# Reshaping a minibinder against a fumarylacetoacetase-like protein

The surface this binder covers combines several strands, a long loop containing prolines, glycine and a lysine, and another loop with hydrophobic side chains. It belongs to a fumarylacetoacetase-like C-terminal domain-containing protein, and the binder is a helical miniprotein of 64 residues. All structures and binding effects here are computed, not measured.

Target: MSNPSEAEVIQLLADAQRAGGKPTVDPAKLAHLNLDAAYRVSLGQQDLFGEKVALYKTAVRTDGSPGVASPIWASRVGQSGPEYVFPAHLDVKGLEFEVGVVLSQDIEGHDDLDEDAIEAAVDHYFLGIEVVGTRLAPTANGEKPSPAQSLADHNSALGYVFGGRYTKGRDVSGMKVTLEIDGKEIDRKPAVPGCGTVLASVVAYAKAQHPGLPLKAGTVITTGALSGCVLLPEGAKGLVVGRLGDEEPVKFTLQ

Starting binder: MSDDDSEEYAQYVLDYLKENPDATKDDLIELINHPKMSNSKLEALYDSGKIPPKHKRFLYWFFI

Folding the sequences together gives this model.
């Protein structure tokens, strides 16, 4: 069976996006992509929908693959409050509580970049909830997708809810993440940045920057989950309330 | 949560799945969202090959 073209892969993922972002695409159809092709597939979808990028999700794995960024589409972003209802047609699979940054200046990529250099380029930190969903179907054996397969599918990003400013910067030590839906606790874990530190994924991406997702003054980045992906039970609905310690909660309605 | 508590709970989840082959997706989600399941232990459990494939498939690629 021949490999689908990049245009065909873009269309497969776009069809899944149109169907509400459901996990209908066989990841074997993406197995031939390298990271350059994965970026073209990732970014090629948004023009089909007239979407704009509201923020980046950065990530880095421990297997030596480079840091990456994925777009989160502006139509799928909201501000904290019970009045924000996440689009009901989208297939939400999980929630991730995160720290994000807004950049104050452009960041050039070079091998010597470290977290101190990235922090010097931060205007402010904020809290938010990433809304997670994947267009990739699970495999029979539950194999994890490759870095390129994940990147082509926006690293499972579906949407985002912005919370308030976070004044402790990259320090989450001693804090806990809690998540509730309609007052029922669905997560209570220590805050542990998934990539090691709050800024680790931003450093990693800055060193491997893609010109389609440049790090410029004003760029908004969410840096990765503090308590992993909290998987939702089937049909979960209600008022989501996320907290990091005693900080102002992040809220929205899941319908 | 200490690593010992999470290690003990990860073994409890494995034992539960052996004793309950009919466990649903929602049963598994409740088990893994539990406060004693650290994210590092969940990933190790997922990668261990010890979770039956049907239950493993209920867990999407949400570990990045």
């Amino acid at each position: 069976m021949s490999n689908p073209s990049e245009a065909e892969v873009i269309q497969l993922l776009a069809d899944a996006q149109r169907a509400g972002g459901k996990p209908t695409v066989d990841p074997a159809k993406l197995a031939h992509l390298n990271l350059d092709a994965a970026y073209r597939v990732s970014l090629g979808q948004q023009d089909l929908f007239g979407e704009k990028v509201a923020l980046y999700k950065t990530a880095v794995r421990t297997d030596g693959s480079p840091g990456v960024a994925s777009p989160i589409w502006a139509s799928r972003v909201g501000q904290s409050g019970p009045e924000y209802v996440f689009p009901a047609h989208l297939d939400v699979k999980g929630l991730e509580f995160e720290v994000g940054v807004v950049l104050s200046q452009d960041i050039e990529g070079h091998d010597d970049l470290d977290e101190d250099a990235i922090e010097a380029a931060v205007d402010h930190y904020f809290l938010g909830i990433e809304v997670v969903g994947t267009r990739l179907a699970p495999t029979a054996n539950g194999e994890k997708p490759s870095p390129a397969q994940s990147l082509a599918d926006h690293n499972s990003a579906l949407g985002y809810v912005f919370g308030g400013r976070y004044t402790k910067g990259r320090d989450v030590s001693g804090m806990k993440v809690t998540l509730e839906i309609d007052g029922k606790e669905i997560d209570r874990k220590p805050a542990v940045p998934g990539c090691g530190t709050v800024l680790a994924s931003v450093v990693a991406y800055a060193k491997a920057q893609h010109p389609g997702l440049p790090l410029k003054a004003g760029t908004v980045i969410t840096t990765g989950a503090l308590s992993g992906c909290v998987l939702l039970p089937e049909g979960a609905k209600g008022l989501v309330v996320g907290r990091l310690g005693d900080e102002e909660p992040v809220k929205f309605t899941l319908q | 949560m200490s690593d010992d508590d999470s290690e003990e709970y990860a073994q409890y989840v494995l034992d539960y799945l052996k004793e309950n082959p009919d466990a649903t997706k929602d049963d598994l989600i409740e088990l893994i969202n539990h406060p004693k399941m650290s994210n590092s232990k969940l990933e190790a459990l997922y990668d261990s090959g010890k979770i039956p494939p049907k239950h493993k498939r209920f867990l999407y690629w949400f570990f990045i």

Each design mutates the working design, the best binder so far. Mutated residues are always the binder's, and their contact partners are the target's.

## Design 1: M37->Y, I64->E

M37's backbone hydrogen-bonds to target K189, and I64 rests against target R61. What do tyrosine and glutamate do here?

Result: Predicted affinity falls. No reliable binding arrangement emerges, so contacts cannot explain why.

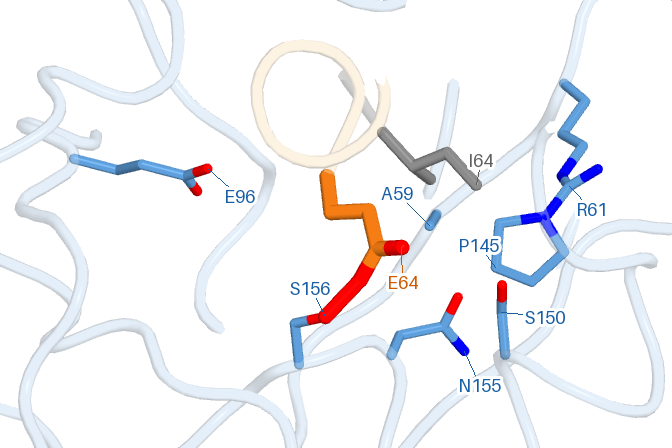
I64->E near target R61 and E96, with the old side chain gray, the new one orange and target residues blue. Here and below, any dashes link polar atoms that lie close in one sampled model; the discussion ignores those that don't recur across predictions.

## Design 2: N39->D, Y60->D, W61->F

N39 hydrogen-bonds to target K189 and S227, while Y60 and W61 lean on P138. How do two acids and a smaller ring fare?

Result: The trio is predicted to impair binding, and the binder's placement is uncertain.

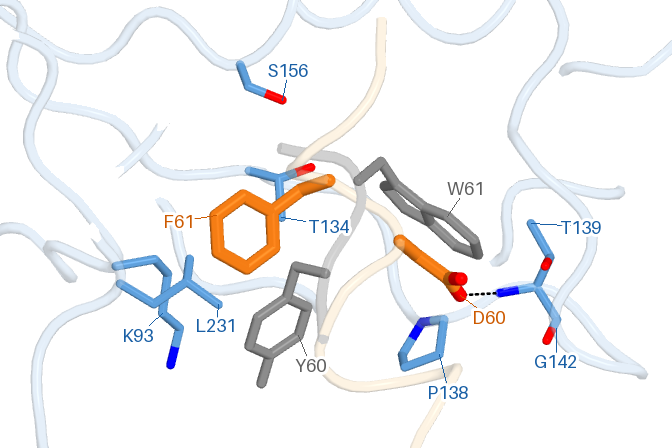
W61->F and Y60->D near target T134 and P138.

## Design 3: N33->F, R57->L, F62->A

N33 hydrogen-bonds to target L231's backbone, R57 lies against T139 and A140, and F62 touches K93, V132, C229 and L231. Does replacing them matter?

Result: Predicted affinity is about unchanged. F33 grazes I186 and D187, L57 meets P138, and A62 retains L231. Gains may offset losses; the working design stays.

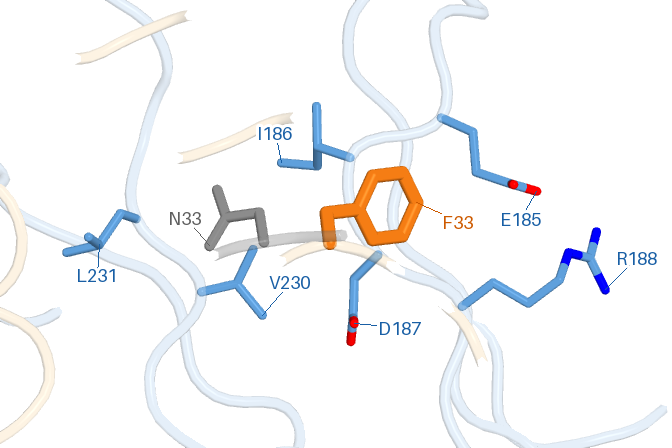
N33->F near target I186, D187 and L231.

## Design 4: Y60->S

What happens when Y60, lying against target P138, shrinks to serine?

Result: The modelled interaction holds roughly steady, and the mutation is not kept. S60 only brushes the loop around P138, suggesting the ring is dispensable here.

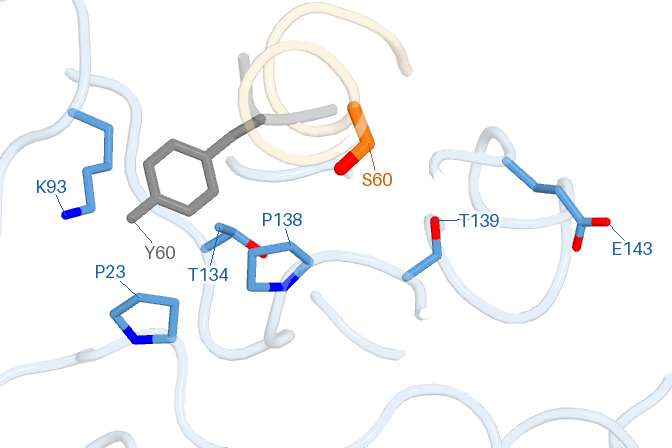
Y60->S beside target P138 and T139.

## Design 5: I32->F, P35->W, K56->H

I32 skims target K189 and L231, P35 skims R188, and K56 sits against G142. How do three aromatic rings fit?

Result: Predicted affinity falls sharply. Crowding is possible, but there is no dependable model of the complex to check.

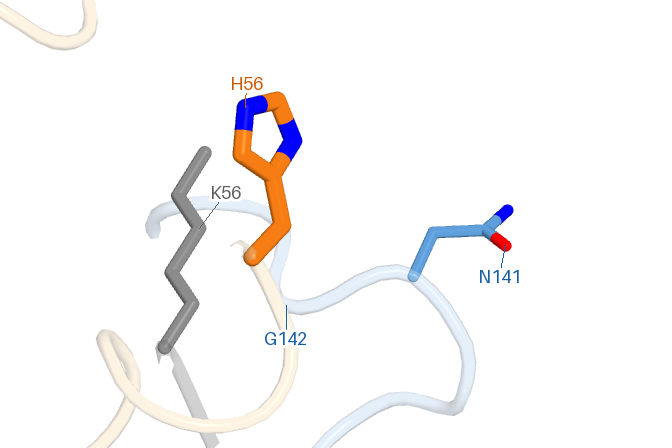
K56->H beside target N141 and G142.

## Design 6: D47->K, K56->A, I64->K

D47 forms a salt bridge with target K144, K56 touches G142, and I64 touches R61. What does rearranging the charges do?

Result: The calculation strongly disfavors it and leaves the docking unresolved. K47 may repel target K144, though that mutation is not tested alone.

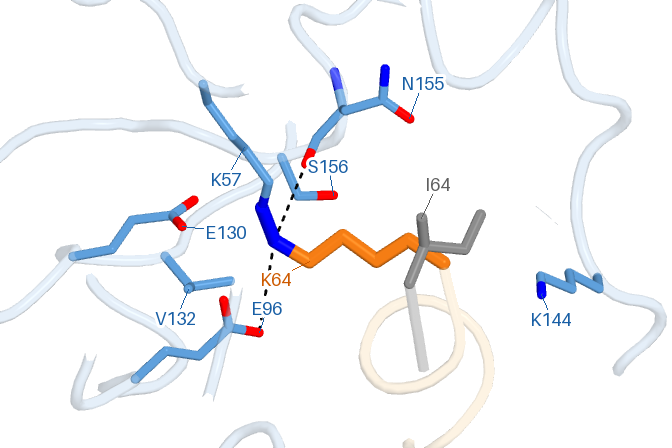
I64->K near target K57, E96 and E130.

## Design 7: N33->R, F62->V, I64->K

N33 and F62 both contact target L231, and I64 meets R61. What comes of two added positive charges and a smaller hydrophobic residue?

Result: The modelled interaction gets weaker, with no trustworthy placement. Design 3 tolerates alanine at binder position 62, so lost bulk alone is an unlikely explanation.

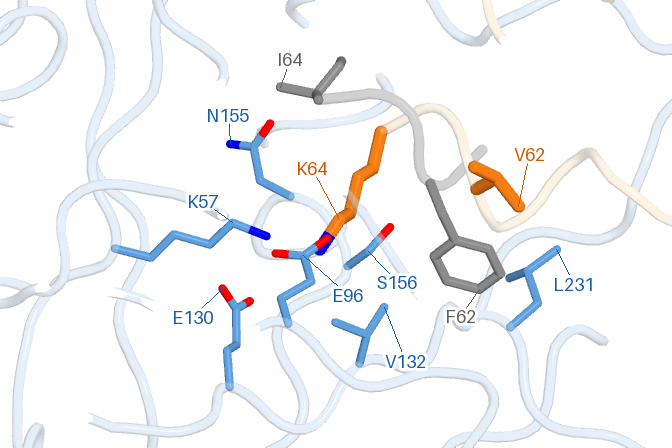
I64->K and F62->V, overlaid on the earlier design's pose, near target V132 and L231.

## Design 8: W61->L

W61 presses its broad ring against target P138. How does a compact, branched leucine compare?

Result: The mutation is predicted to improve binding and joins the working design. L61 nestles against K93, T134 and L231, and binder P35 gains contact with R188, although R57 leaves T139 and A140. Leucine probably fits this patch more easily than rigid tryptophan.

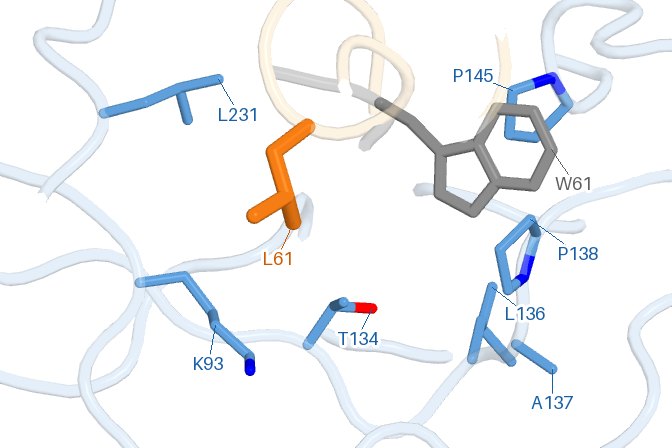
W61->L among target K93, T134, P138 and L231.

## Design 9: M37->Q, K56->N

M37 bonds through its backbone to target K189, and K56 adjoins G142. What if both become amides?

Result: The pair is predicted to diminish binding. N56 still touches G142, but Q37 scarcely reaches K189 and binder D26 loses P233 and E234, which may explain the decline.

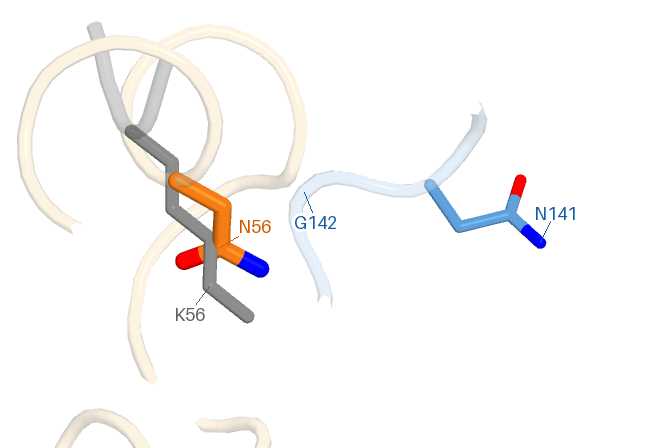
K56->N beside target N141 and G142.

## Design 10: L42->R, F63->T

L42 has no lasting target contact, while F63 lies against target K144. How do polar replacements fare?

Result: Predicted affinity rises, and both mutations carry forward. R42 hydrogen-bonds to C229's backbone and T63 to E96. Arginine's reach and threonine's hydroxyl could each contribute, but their effects are not separated.

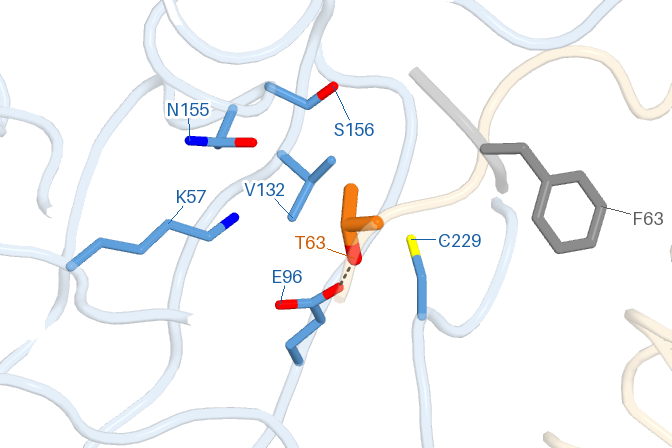
F63->T near target E96, with the old binder overlaid on the new pose.

## Design 11: K41->G, Y60->W, I64->V

K41 has no steady partner. Y60 now lines the target loop around P138 and bonds to A137's backbone, while I64 touches A59 and R61. What does resizing all three do?

Result: The design is disfavored by the calculation. W60 shifts toward K144 and P145, V64 meets V132 and S156, and G41 remains unengaged. Losing tyrosine's hydrogen bond may hurt, and glycine may loosen the third helix.

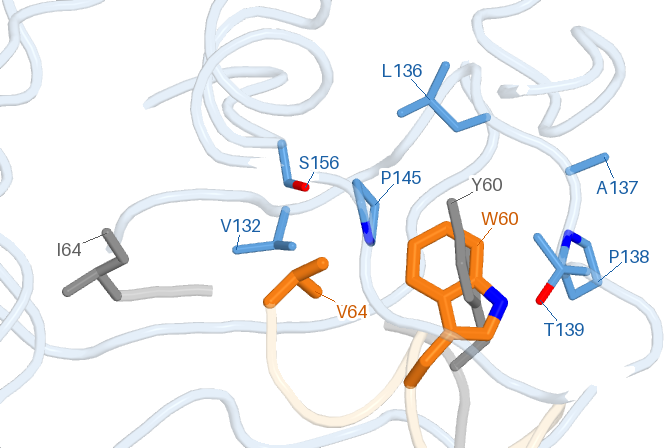
Y60->W and I64->V near target V132, P145 and S156.

## Design 12: E43->P, L61->Y

E43 pairs with target K144's charge, and L61 now contacts K93, V132 and T134. How do proline and tyrosine compare?

Result: The modelled interaction gets weaker. Y61 touches K93, T134 and L231, but P43 forfeits the salt bridge and may distort its helix.

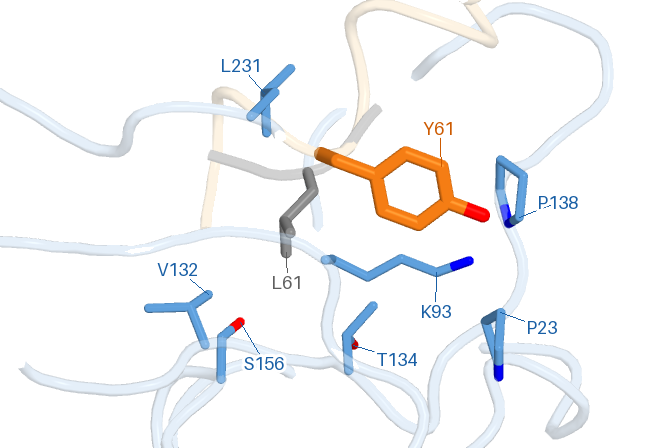
L61->Y among target K93, T134 and L231.

## Design 13: N39->S, Y60->S, T63->P

N39 sits against target G228, Y60 lines the P138 loop, and T63 bonds to E96. What do two serines and a proline bring?

Result: They are predicted to boost binding, and all are kept. S39 makes only glancing contacts, S60 bonds to T139's backbone and touches G142, and P63 settles against V132, S156 and C229. Proline's ring may suit that patch. Y60->S alone is neutral in design 4, so the gain probably depends on its companions or the changed background.

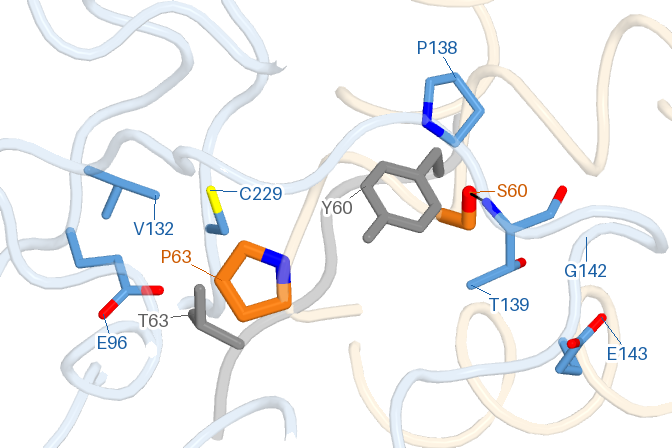
Y60->S and T63->P near target V132, T139, G142 and C229.

## Design 14: H34->R, K56->E

H34 lightly touches target K189, and K56 rests on G142. What follows from adding one charge and reversing another?

Result: Predicted affinity falls steeply, with no reliable arrangement. Arginine might repel K189, or glutamate might sit poorly beside the loop's backbone oxygens.

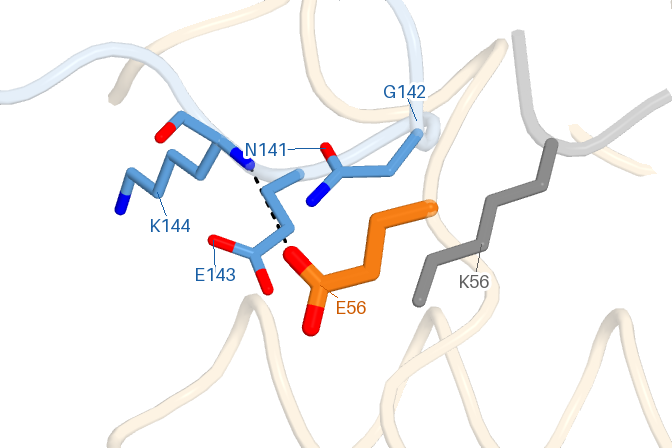
K56->E near target G142 and E143.

## Design 15: Y46->I, D47->A

Y46 hydrogen-bonds to target G142's backbone and lies along K144, the salt-bridge partner of D47. What if both turn aliphatic?

Result: The pair is predicted to impair binding severely, leaving the placement uncertain. Neither replacement side chain can make those polar interactions, a plausible cause.

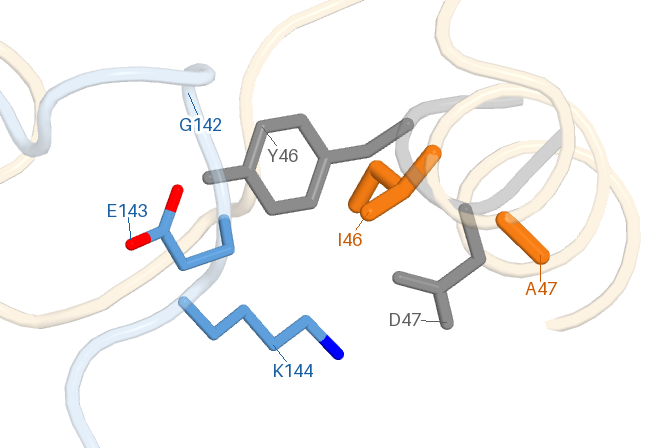
Y46->I and D47->A, overlaid on the earlier design's pose, near target G142 and K144.

## Design 16: Y46->Q

Y46 contacts target G142 and K144. How does glutamine, also a hydrogen-bond donor, compare?

Result: The modelled interaction gets much weaker, and no dependable complex emerges. Binder D47 is unchanged, which suggests that tyrosine's ring and precisely held hydroxyl matter in their own right.

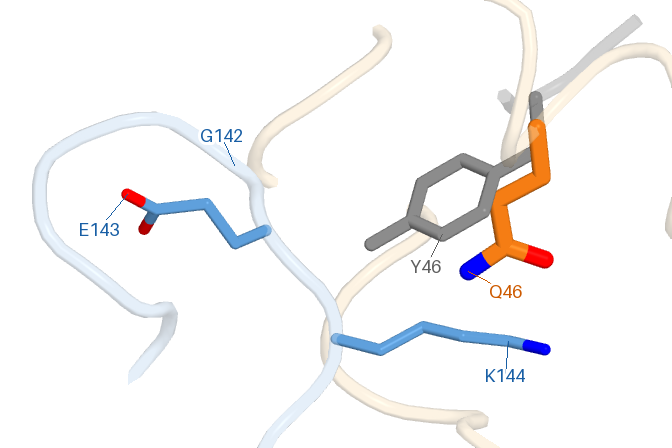
Y46->Q beside target G142, E143 and K144.

## What this target wants

Design 13 is the overall best, with predicted binding far better than the start. It carries N39->S, L42->R, Y60->S, W61->L and F63->P, the last by way of threonine.

Final binder: MSDDDSEEYAQYVLDYLKENPDATKDDLIELINHPKMSSSKREALYDSGKIPPKHKRFLSLFPI

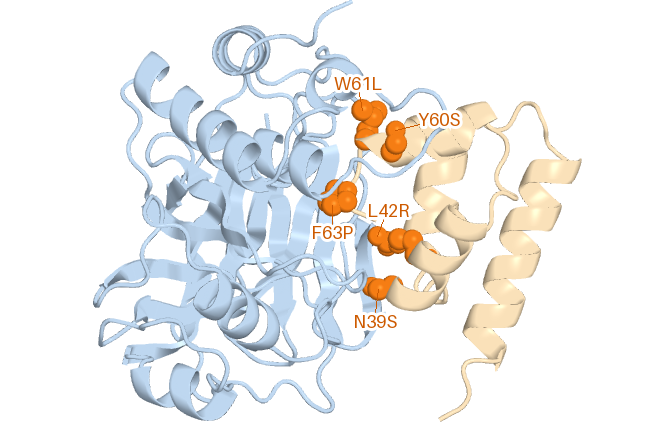
The final complex, with the target pale blue, the binder pale orange and side chains that differ from the start as orange spheres.

At the target's G142 and K144, the predictions favor tyrosine at binder position 46, flanked by acids at 43 and 47. Binder K56, R57 and a small, polar S60 follow the same loop.

They also favor compact hydrophobic residues near the binder's end: L61 against target P23, T134 and P138, and P63 against V132, S156 and C229. Only leucine's benefit is shown in isolation. Binder I29, I32, N33 and F62 surround target L231, while the long donor R42 reaches C229's backbone.

Above all, the predictions argue against replacing Y46. Designs that remove either flanking acid or alter binder M37, K56 or I64 also fare worse, though always alongside other mutations, so those warnings are less certain.